Client: What chemical problem does this site on insect cyclin-B3 pose for an antibody?

Consultant: Its helices and loops mix arginines and lysines with greasy and aromatic side chains. A binder has to pair up positive charges while covering the nonpolar surface between them. Every structure, gain, loss and tie we discuss is a computational estimate, not a measurement.

Client: Here are the sequences.

Target: MEINLLKVCDFDLGIPLSYRFLRRYARCAKVTMPVLTLARYILEYSLMDYATVSILDSKLAAASLYLALQMKKIGGWNETLQFYSGYRLEHIMSTVHLLNNGLHRKPREQLSTVRNKYSHKIFFEVAKTPLITNELLKP

Starting antibody Fv: VH: QVQLVQSGAEVKKPGASVKVSCKASGYTFTSYIIQWVRQAPGQGLEWMGEIDPELDDTEYTENFKDRVTMTRDTSTSTVYMELSSLRSEDTAVYYCARLALIGLIFEYLDVWGQGTLVTVSS VL: DIQMTQSPSSLSASVGDRVTITCGASENIGVLVNWYQQKPGKAPKLLIYGASILEDGVPSRFSGSGSGTDFTLTISSLQPEDFATYYCQNGYISSGTFGQGTKVEIK

A model of the two together, with the target as the first chain:
């Protein structure tokens, strides 16, 4: 329902640049569908948070992907991701902490809708993935 | 309104190259990804690859990566697909199409060009 | 790469018939399946995205279902304008792979 309203509003919404960066990183690193879906959840959650408005789209995407890898306990920021993103891990860690803090806060109504969506089995229930503390997100 | 208009039909000999244009209008060109899909006579749709006109980022399927180049000109809102070393089996209609995104999840091709017939014959 | 396998490759039906077309994905793709209709000499037209969501202007006789690896397009009461070829497409990023198509012909 909300999707159809976006099409009728006569706004050119386009594909968000942060999503296009995430799309490129995920393709190059060949991440699994559950990891990518979690990264999409984190990214969509962040786009509704005013705290992220000043963050470069490429950095937001990289941080979302890194946080997803850590939450799924799959891996870190490898040489492939450094090459394709242009970020070393230390360059994105403050953004990673910001995104993680957002996931720990009590959601407002709009964010609850995003969380409920990504809790469905067809999205691998990624919103139910156990949260991780900032202390455990060391490089 | 939103429209993709492709260049006209081409007849080529084996070993030649073809460059098909796809001019976008009615929307912000750099805000959408363009994909290329071809269809040989009587056959199904074959995805060839895509270009992000903002990032100038391309991805090609394995079958085409050595022979295809996709480029864009943001000043004319135009994407180009060049296929080299043509063979008779490259005879097909070539479509450009715009990738839409809903809710950061649903990707689909919402607007298609009219198609460009490329015929490769000796 | 994710393979999309359609069945049947063709079928003959009469106006008013219920038509069912299936599409299998080689991997779990959630609900990320699109369905397109193509008439001879025309570009494909989107019917359904997200396995079951109708594009604006698509008649309600079209419906889609499925999740995971098994997906279905149904036309509840076939109309003369529905004689066409139908394609499923993997809607997951990094792959736009299409099924081989299902041609729906008049009996």
């Amino acid at each position: 329902m909300e999707i159809n309203l976006l099409k009728v509003c006569d706004f050119d919404l386009g594909i968000p640049l942060s999503y296009r960066f995430l799309r490129r990183y995920a393709r190059c690193a060949k991440v699994t569908m559950p990891v990518l879906t979690l990264a999409r959840y984190i990214l969509e959650y962040s786009l509704m948070d005013y705290a992220t408005v000043s963050i470069l789209d490429s950095k937001l995407a990289a941080a979302s992907l890194y946080l997803a890898l850590q939450m799924k306990k799959i891996g870190g920021w490898n040489e492939t991701l450094q090459f394709y993103s242009g970020y070393r891990l230390e360059h994105i860690m403050s953004t990673v902490h910001l995104l993680n803090n957002g996931l720990h806060r009590k959601p407002r109504e709009q964010l609850s809708t995003v969380r409920n969506k990504y809790s469905h089995k067809i999205f691998f229930e990624v919103a139910k993935t156990p949260l991780i503390t900032n202390e455990l997100l060391k490089p | 309104q939103v429209q993709l208009v492709q260049s006209g039909a081409e007849v080529k000999k084996p070993g030649a190259s073809v460059k098909v244009s796809c001019k976008a209008s009615g929307y912000t060109f750099t805000s959408y990804i363009i994909q290329w899909v071809r269809q040989a006579p009587g056959q199904g749709l074959e995805w060839m690859g895509e270009i992000d006109p903002e990032l100038d980022d391309t991805e090609y399927t394995e079958n085409f990566k050595d022979r295809v180049t996709m480029t864009r000109d943001t000043s004319t809102s135009t994407v180009y697909m060049e296929l080299s070393s043509l063979r008779s089996e490259d005879t097909a209609v070539y479509y450009c199409a715009r990738l839409a995104l809903i809710g950061l999840i649903f990707e689909y091709l919402d607007v298609w060009g009219q198609g460009t017939l490329v015929t490769v014959s000796s | 790469d994710i393979q999309m396998t359609q069945s049947p490759s063709s079928l003959s039906a009469s106006v008013g018939d219920r038509v069912t077309i299936t599409c299998g994905a080689s991997e779990n793709i959630g609900v990320l399946v699109n369905w397109y209709q193509q008439k001879p000499g025309k570009a494909p037209k989107l019917l359904i995205y997200g396995a079951s969501i109708l594009e604006d202007g698509v008649p309600s006789r079209f419906s889609g279902s499925g999740s995971g690896t098994d997906f279905t397009l149904t036309i509840s009461s076939l109309q003369p304008e529905d004689f066409a070829t139908y394609y499923c497409q993997n809607g997951y990023i990094s792959s736009g792979t299409f099924g081989q198509g299902t041609k729906v012909e008049i009996k």

Consultant: We number sequentially along each chain, not by an antibody scheme. H: and L: mark the binder's heavy and light chains, and unprefixed residues are the target's. At the start, acidic CDR-H2 residues meet R20, R23 and R27, while CDR-H3 lies against Y19, R40 and F123.

Client: The first round is L:L32->Y. Does the binder hold on more or less avidly?

Consultant: Apparently neither; predicted binding looks unchanged. This CDR-L1 leucine has no stable contact with the target. Tyrosine reaches M33, but that seems too little to matter, so the starting design remains the current lead.

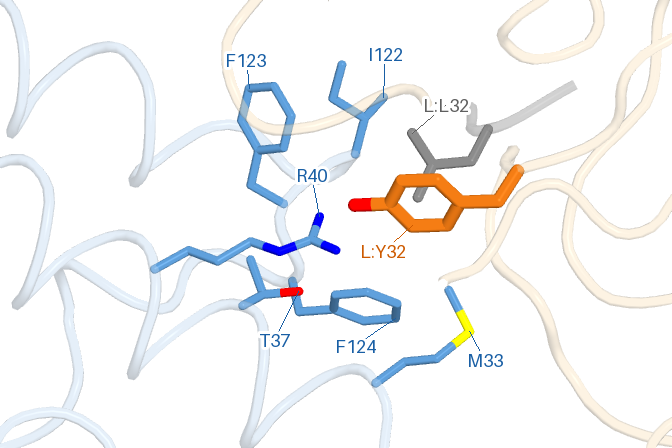
L:L32->Y near M33, I122 and F124, with the old side chain gray, the new one orange and target residues blue. The close-ups each come from a single predicted structure, whose polar contacts are dashed; some don't hold up in repeat predictions, and the text doesn't count them.

Client: Would H:I105->V bind weaker than the current lead, or stronger?

Consultant: Probably neither; they are predicted to be roughly equal. In CDR-H3, isoleucine rests against R40 and F123, and the smaller valine against Y118 and F123. One nonpolar contact appears to stand in for another, and isoleucine stays.

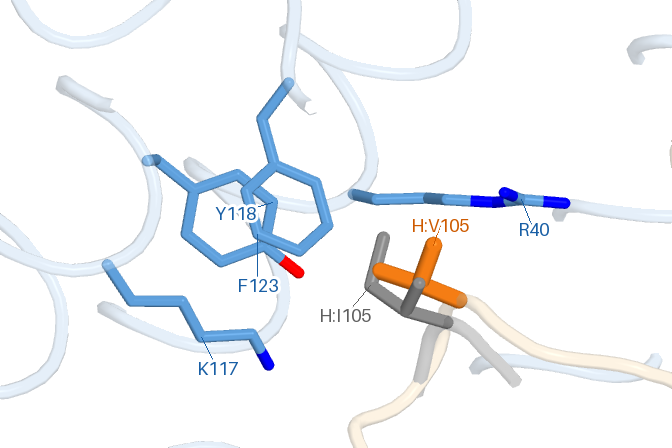
H:I105->V with R40, Y118 and F123.

Client: What's the binding outcome of H:I105->Q/L:I93->S/L:S94->L?

Consultant: A predicted improvement, and this becomes the current lead. Glutamine keeps the F123 contact and hydrogen-bonds to Y118, which isoleucine's side chain cannot do. In CDR-L3, L:S93 gives up the isoleucine's contacts with R23 and L36, but L:L94 takes them over and adds a backbone hydrogen bond to R27. H:E59 loses its salt bridge to R27. This round alone cannot divide the credit.

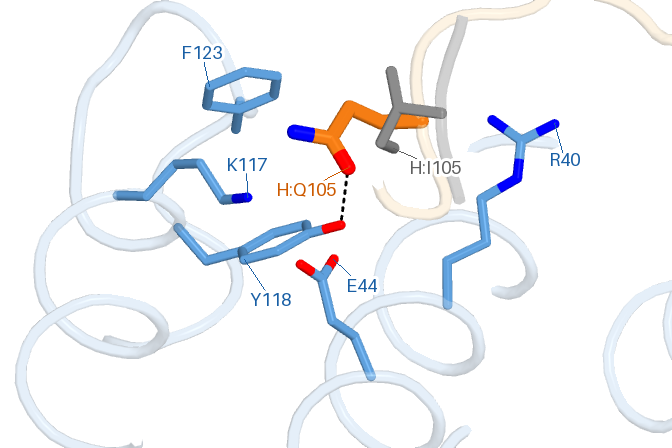
H:I105->Q with R40, Y118 and F123.

Client: Is H:Y27->F likely to gain or lose affinity?

Consultant: Likely neither; computed affinity holds. The CDR-H1 tyrosine only grazes D12, and phenylalanine makes no lasting contact, so the hydroxyl seems to contribute little. We keep the current lead.

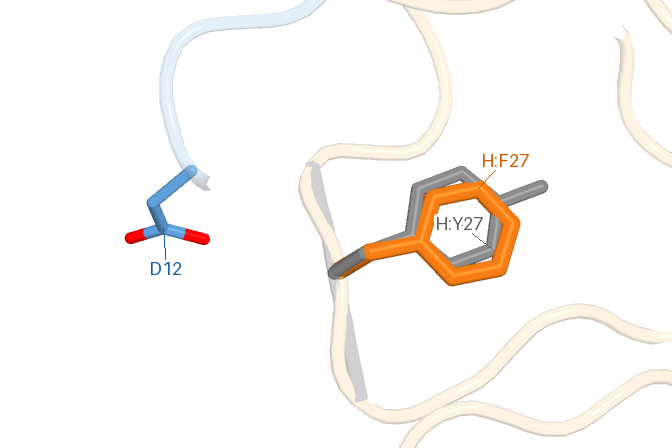
H:Y27->F beside D12.

Client: Give me a verdict on L:L32->Y in the current lead: tighter, looser or the same?

Consultant: Tighter, by prediction, and we carry it forward. Where leucine makes no stable contact, tyrosine now lies against M33 and F124 and hydrogen-bonds to the I122 backbone. H:Q105 also picks up a hydrogen bond to T37. The replacements adopted since the first round may let the ring settle differently, so a neutral result can depend on its background.

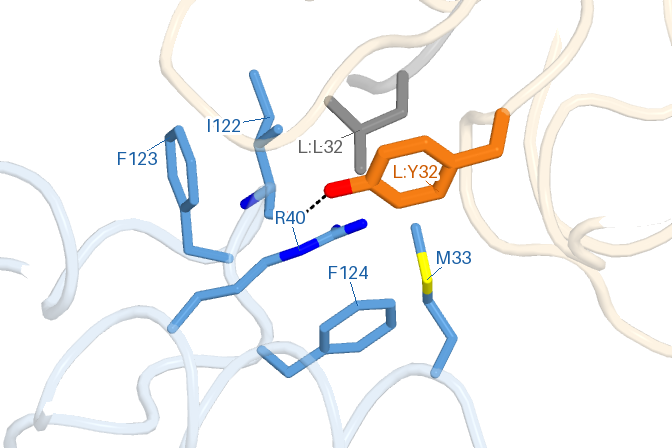
L:L32->Y with M33, I122 and F124.

Client: After H:Q105->I, is binding more or less avid?

Consultant: Less avid, the predictions suggest. Both residues touch T37 and F123, but only glutamine hydrogen-bonds, here to T37 and R40. This reversal isolates the position and suggests that its polar amide matters. Glutamine stays.

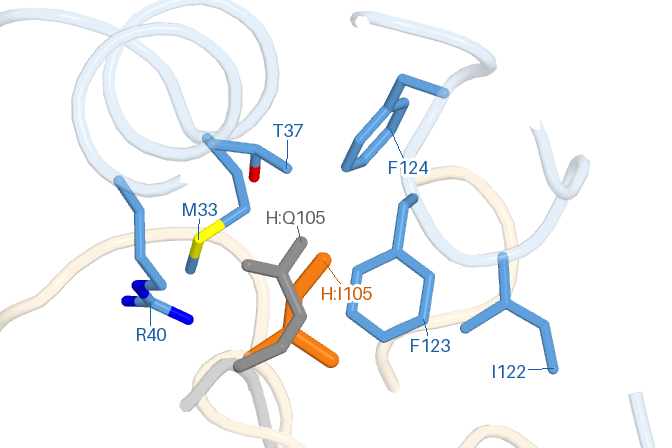
H:Q105->I with T37, R40 and F123.

Client: Would H:S31->V/L:G91->R/L:Y92->V be weaker or stronger?

Consultant: Weaker, by prediction, so we drop it. H:V31 retains the backbone hydrogen bond to I15 and adds contact with G14. However, L:R91 puts a positive charge near R23, where glycine had none, and L:V92 keeps M33 but loses the tyrosine's contact with F124. Repulsion and lost aromatic contact are both plausible causes.

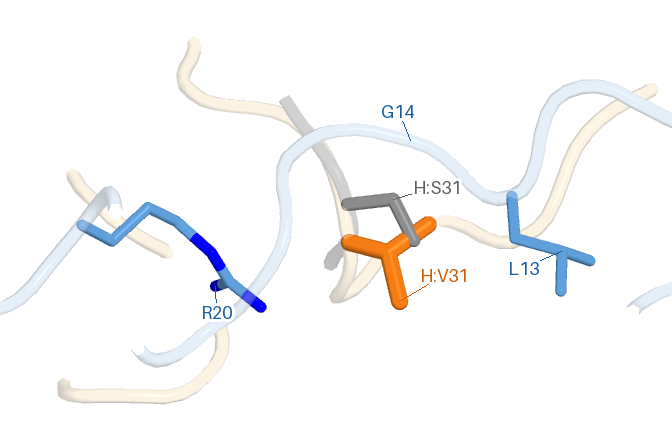
H:S31->V with L13, G14 and R20.

Client: What does L:L94->Y do to binding?

Consultant: No meaningful shift is predicted. Leucine lies along R23 and R27. Tyrosine keeps R27, trades R23 for A26 and L36, and hydrogen-bonds to the target's V31 backbone. It looks like an even exchange, and leucine stays.

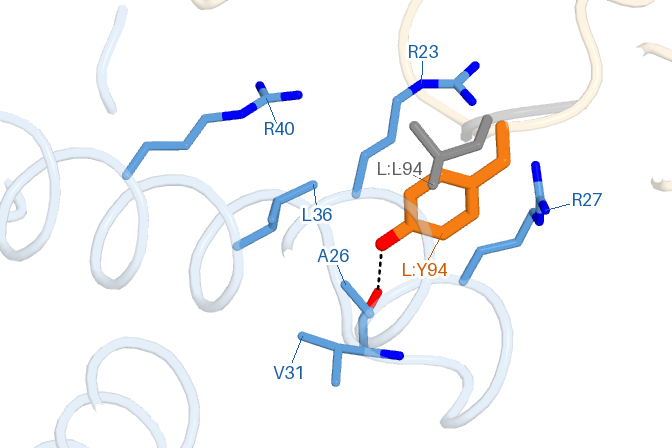
L:L94->Y with R23, A26, R27, V31 and L36.

Client: Assess H:L104->V. Does it gain or lose affinity?

Consultant: It is expected to lose affinity. This CDR-H3 leucine reaches P16 and E44, whereas valine rests on Y19 instead. The backbone hydrogen bond to R40 survives, so the shorter side chain probably fills the space less well. The current lead stands.

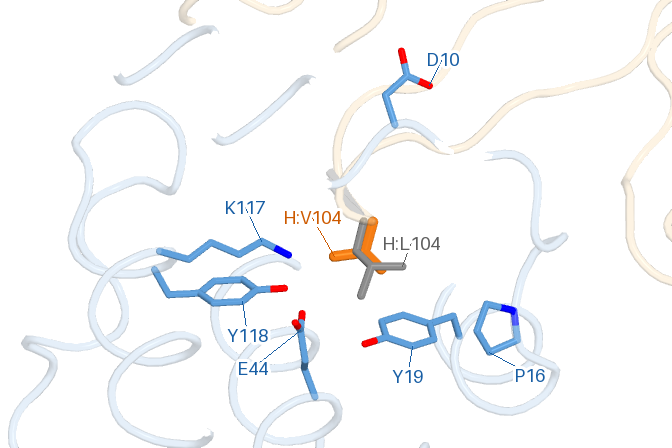
H:L104->V with P16, Y19 and E44.

Client: And L:Y49->W: tighter, looser or the same?

Consultant: The same, as modelled. This framework tyrosine has no persistent contact in the current lead, while tryptophan reaches I3 and K7. Added contact does not guarantee a gain, and we leave it out.

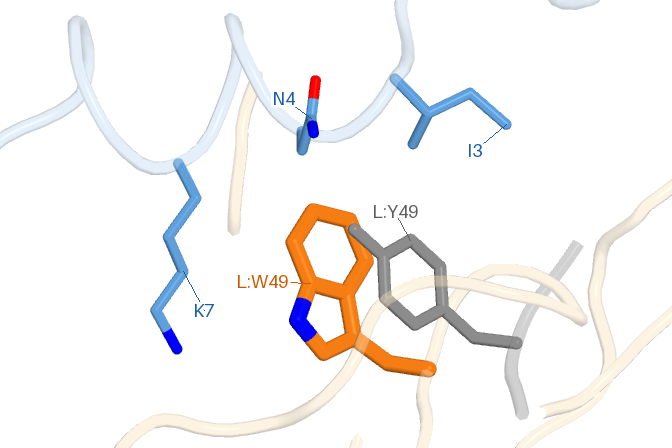
L:Y49->W with I3, N4 and K7.

Client: Does H:L101->K make binding more or less avid?

Consultant: Less avid, going by the prediction, so leucine stays. It sits in CDR-H3 against I15 and Y19, and lysine keeps only I15. The backbone hydrogen bonds from H:S31 to I15 and H:G103 to K117 also disappear. A charge probably suits this nonpolar patch poorly.

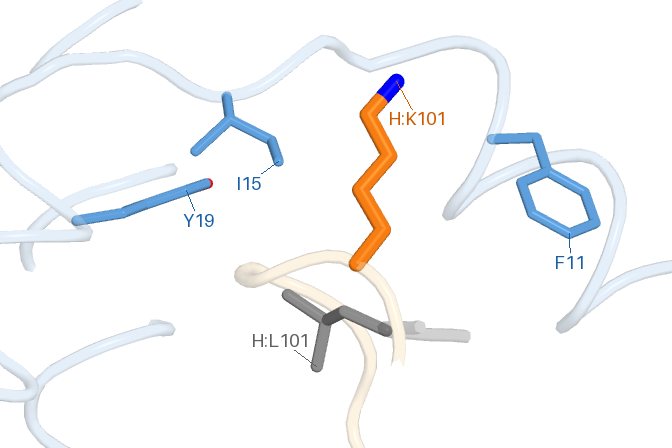
H:L101->K with F11, I15 and Y19.

Client: Would H:S31->E/H:D57->Q/H:L104->I be weaker than the current lead, or stronger?

Consultant: Weaker is the prediction, and it is set aside. H:E31 loses the backbone hydrogen bond to I15. In CDR-H2, H:Q57 turns a salt bridge with R24 into a neutral hydrogen bond. H:I104, like valine, exchanges P16 and E44 for Y19. Any of these could contribute.

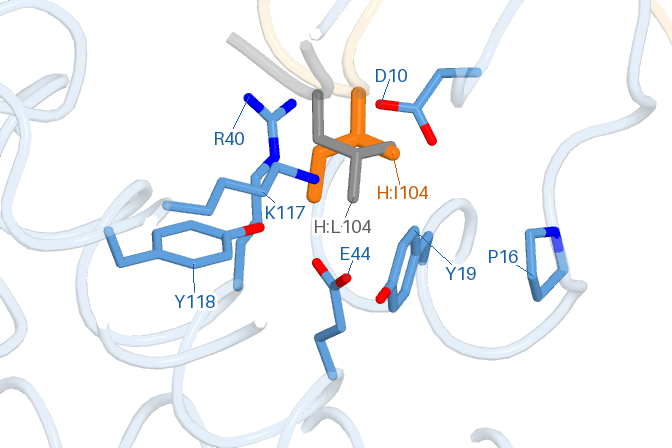
H:L104->I with P16, Y19, R40 and E44.

Client: What's the outcome of H:L104->F?

Consultant: A predicted improvement, making it the current lead. Phenylalanine gives up leucine's P16 contact and backbone hydrogen bond to R40, but nestles among Y19, R40, L43, E44 and L47. Valine also touches Y19 yet fares worse, so the benefit probably comes from a large ring filling the wider pocket.

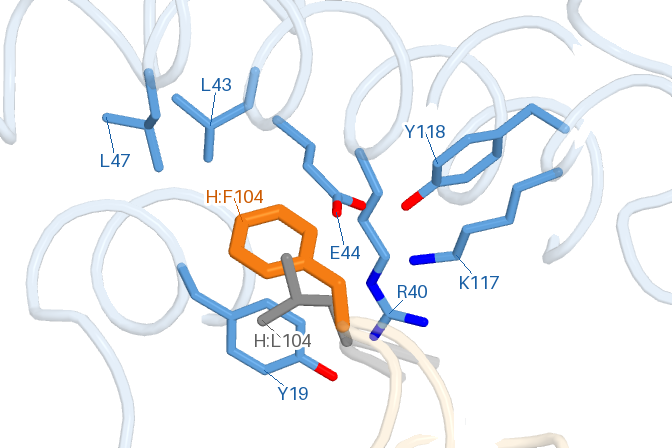
H:L104->F with Y19, R40, L43, E44 and L47.

Client: Is H:I33->L/H:Y108->A/L:Y32->H likely to gain or lose affinity?

Consultant: A large loss is predicted, so we discard it. H:L33 keeps R20 but loses R23. L:H32 keeps M33 but loses F124 and the hydrogen bond to I122, features that accompany tyrosine's earlier gain. Position H:108 has no stable target contact either way, so contacts cannot explain any role it has. No replacement can be blamed alone.

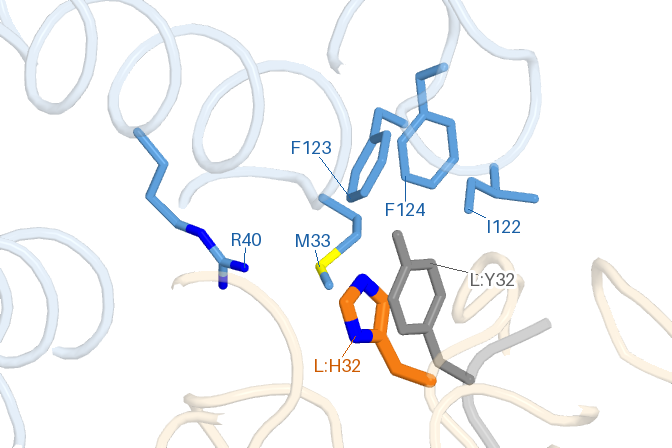
L:Y32->H with M33, I122 and F124.

Client: Your verdict on H:E54->F/H:F104->P/L:Y92->P?

Consultant: Far looser, by prediction, and the current lead stands. H:F54 settles against L17, which glutamate only skims. But H:P104 merely brushes the pocket that phenylalanine fills, and L:P92 loses M33 and F124. The prolines may also distort both CDR3 loops, though their effects are not separated.

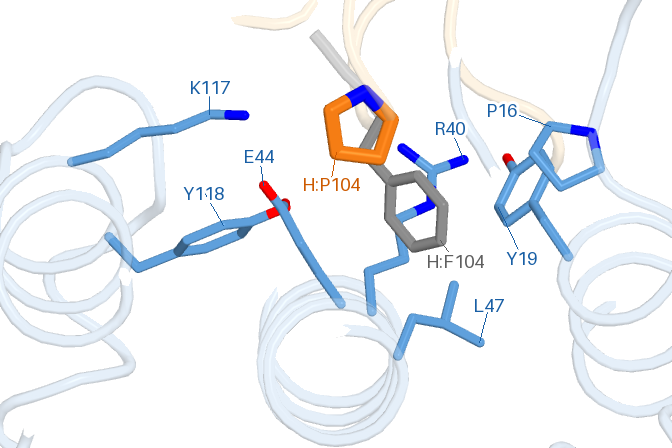
H:F104->P with Y19, R40, E44 and L47.

Client: Which design comes out best overall?

Consultant: The one carrying H:L104->F/H:I105->Q/L:L32->Y/L:I93->S/L:S94->L. It is predicted to bind far better than the start, with a confidently modelled interface.

Final design: VH: QVQLVQSGAEVKKPGASVKVSCKASGYTFTSYIIQWVRQAPGQGLEWMGEIDPELDDTEYTENFKDRVTMTRDTSTSTVYMELSSLRSEDTAVYYCARLALIGFQFEYLDVWGQGTLVTVSS VL: DIQMTQSPSSLSASVGDRVTITCGASENIGVYVNWYQQKPGKAPKLLIYGASILEDGVPSRFSGSGSGTDFTLTISSLQPEDFATYYCQNGYSLSGTFGQGTKVEIK

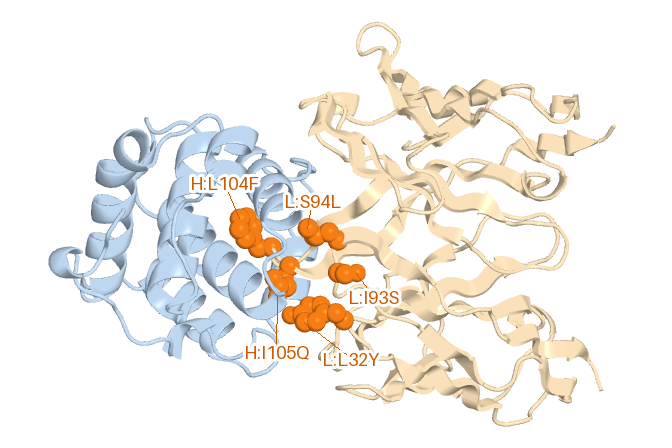
The final complex, with the target pale blue, the binder pale orange and side chains that differ from the start as orange spheres.

Client: So what does this target want from a binder?

Consultant: The predictions favor a large aromatic at H:104 for the pocket between Y19 and L47, glutamine at H:105 to hydrogen-bond with T37 and R40, and tyrosine at L:32 to span M33, I122 and F124. Leucine suits H:101, and leucine or tyrosine serves at L:94.

The best model also keeps L:Y92 against M33 and F124, and pairs H:E50, H:D52, H:D57 and H:E107 with the target's arginines, though none of these is tested alone.

The predictions argue against valine at H:104, lysine at H:101 and a return to isoleucine at H:105. On the less direct evidence of combined replacements, they also discourage positive charge near R23, removing the acid facing R24, and proline at H:104 or L:92.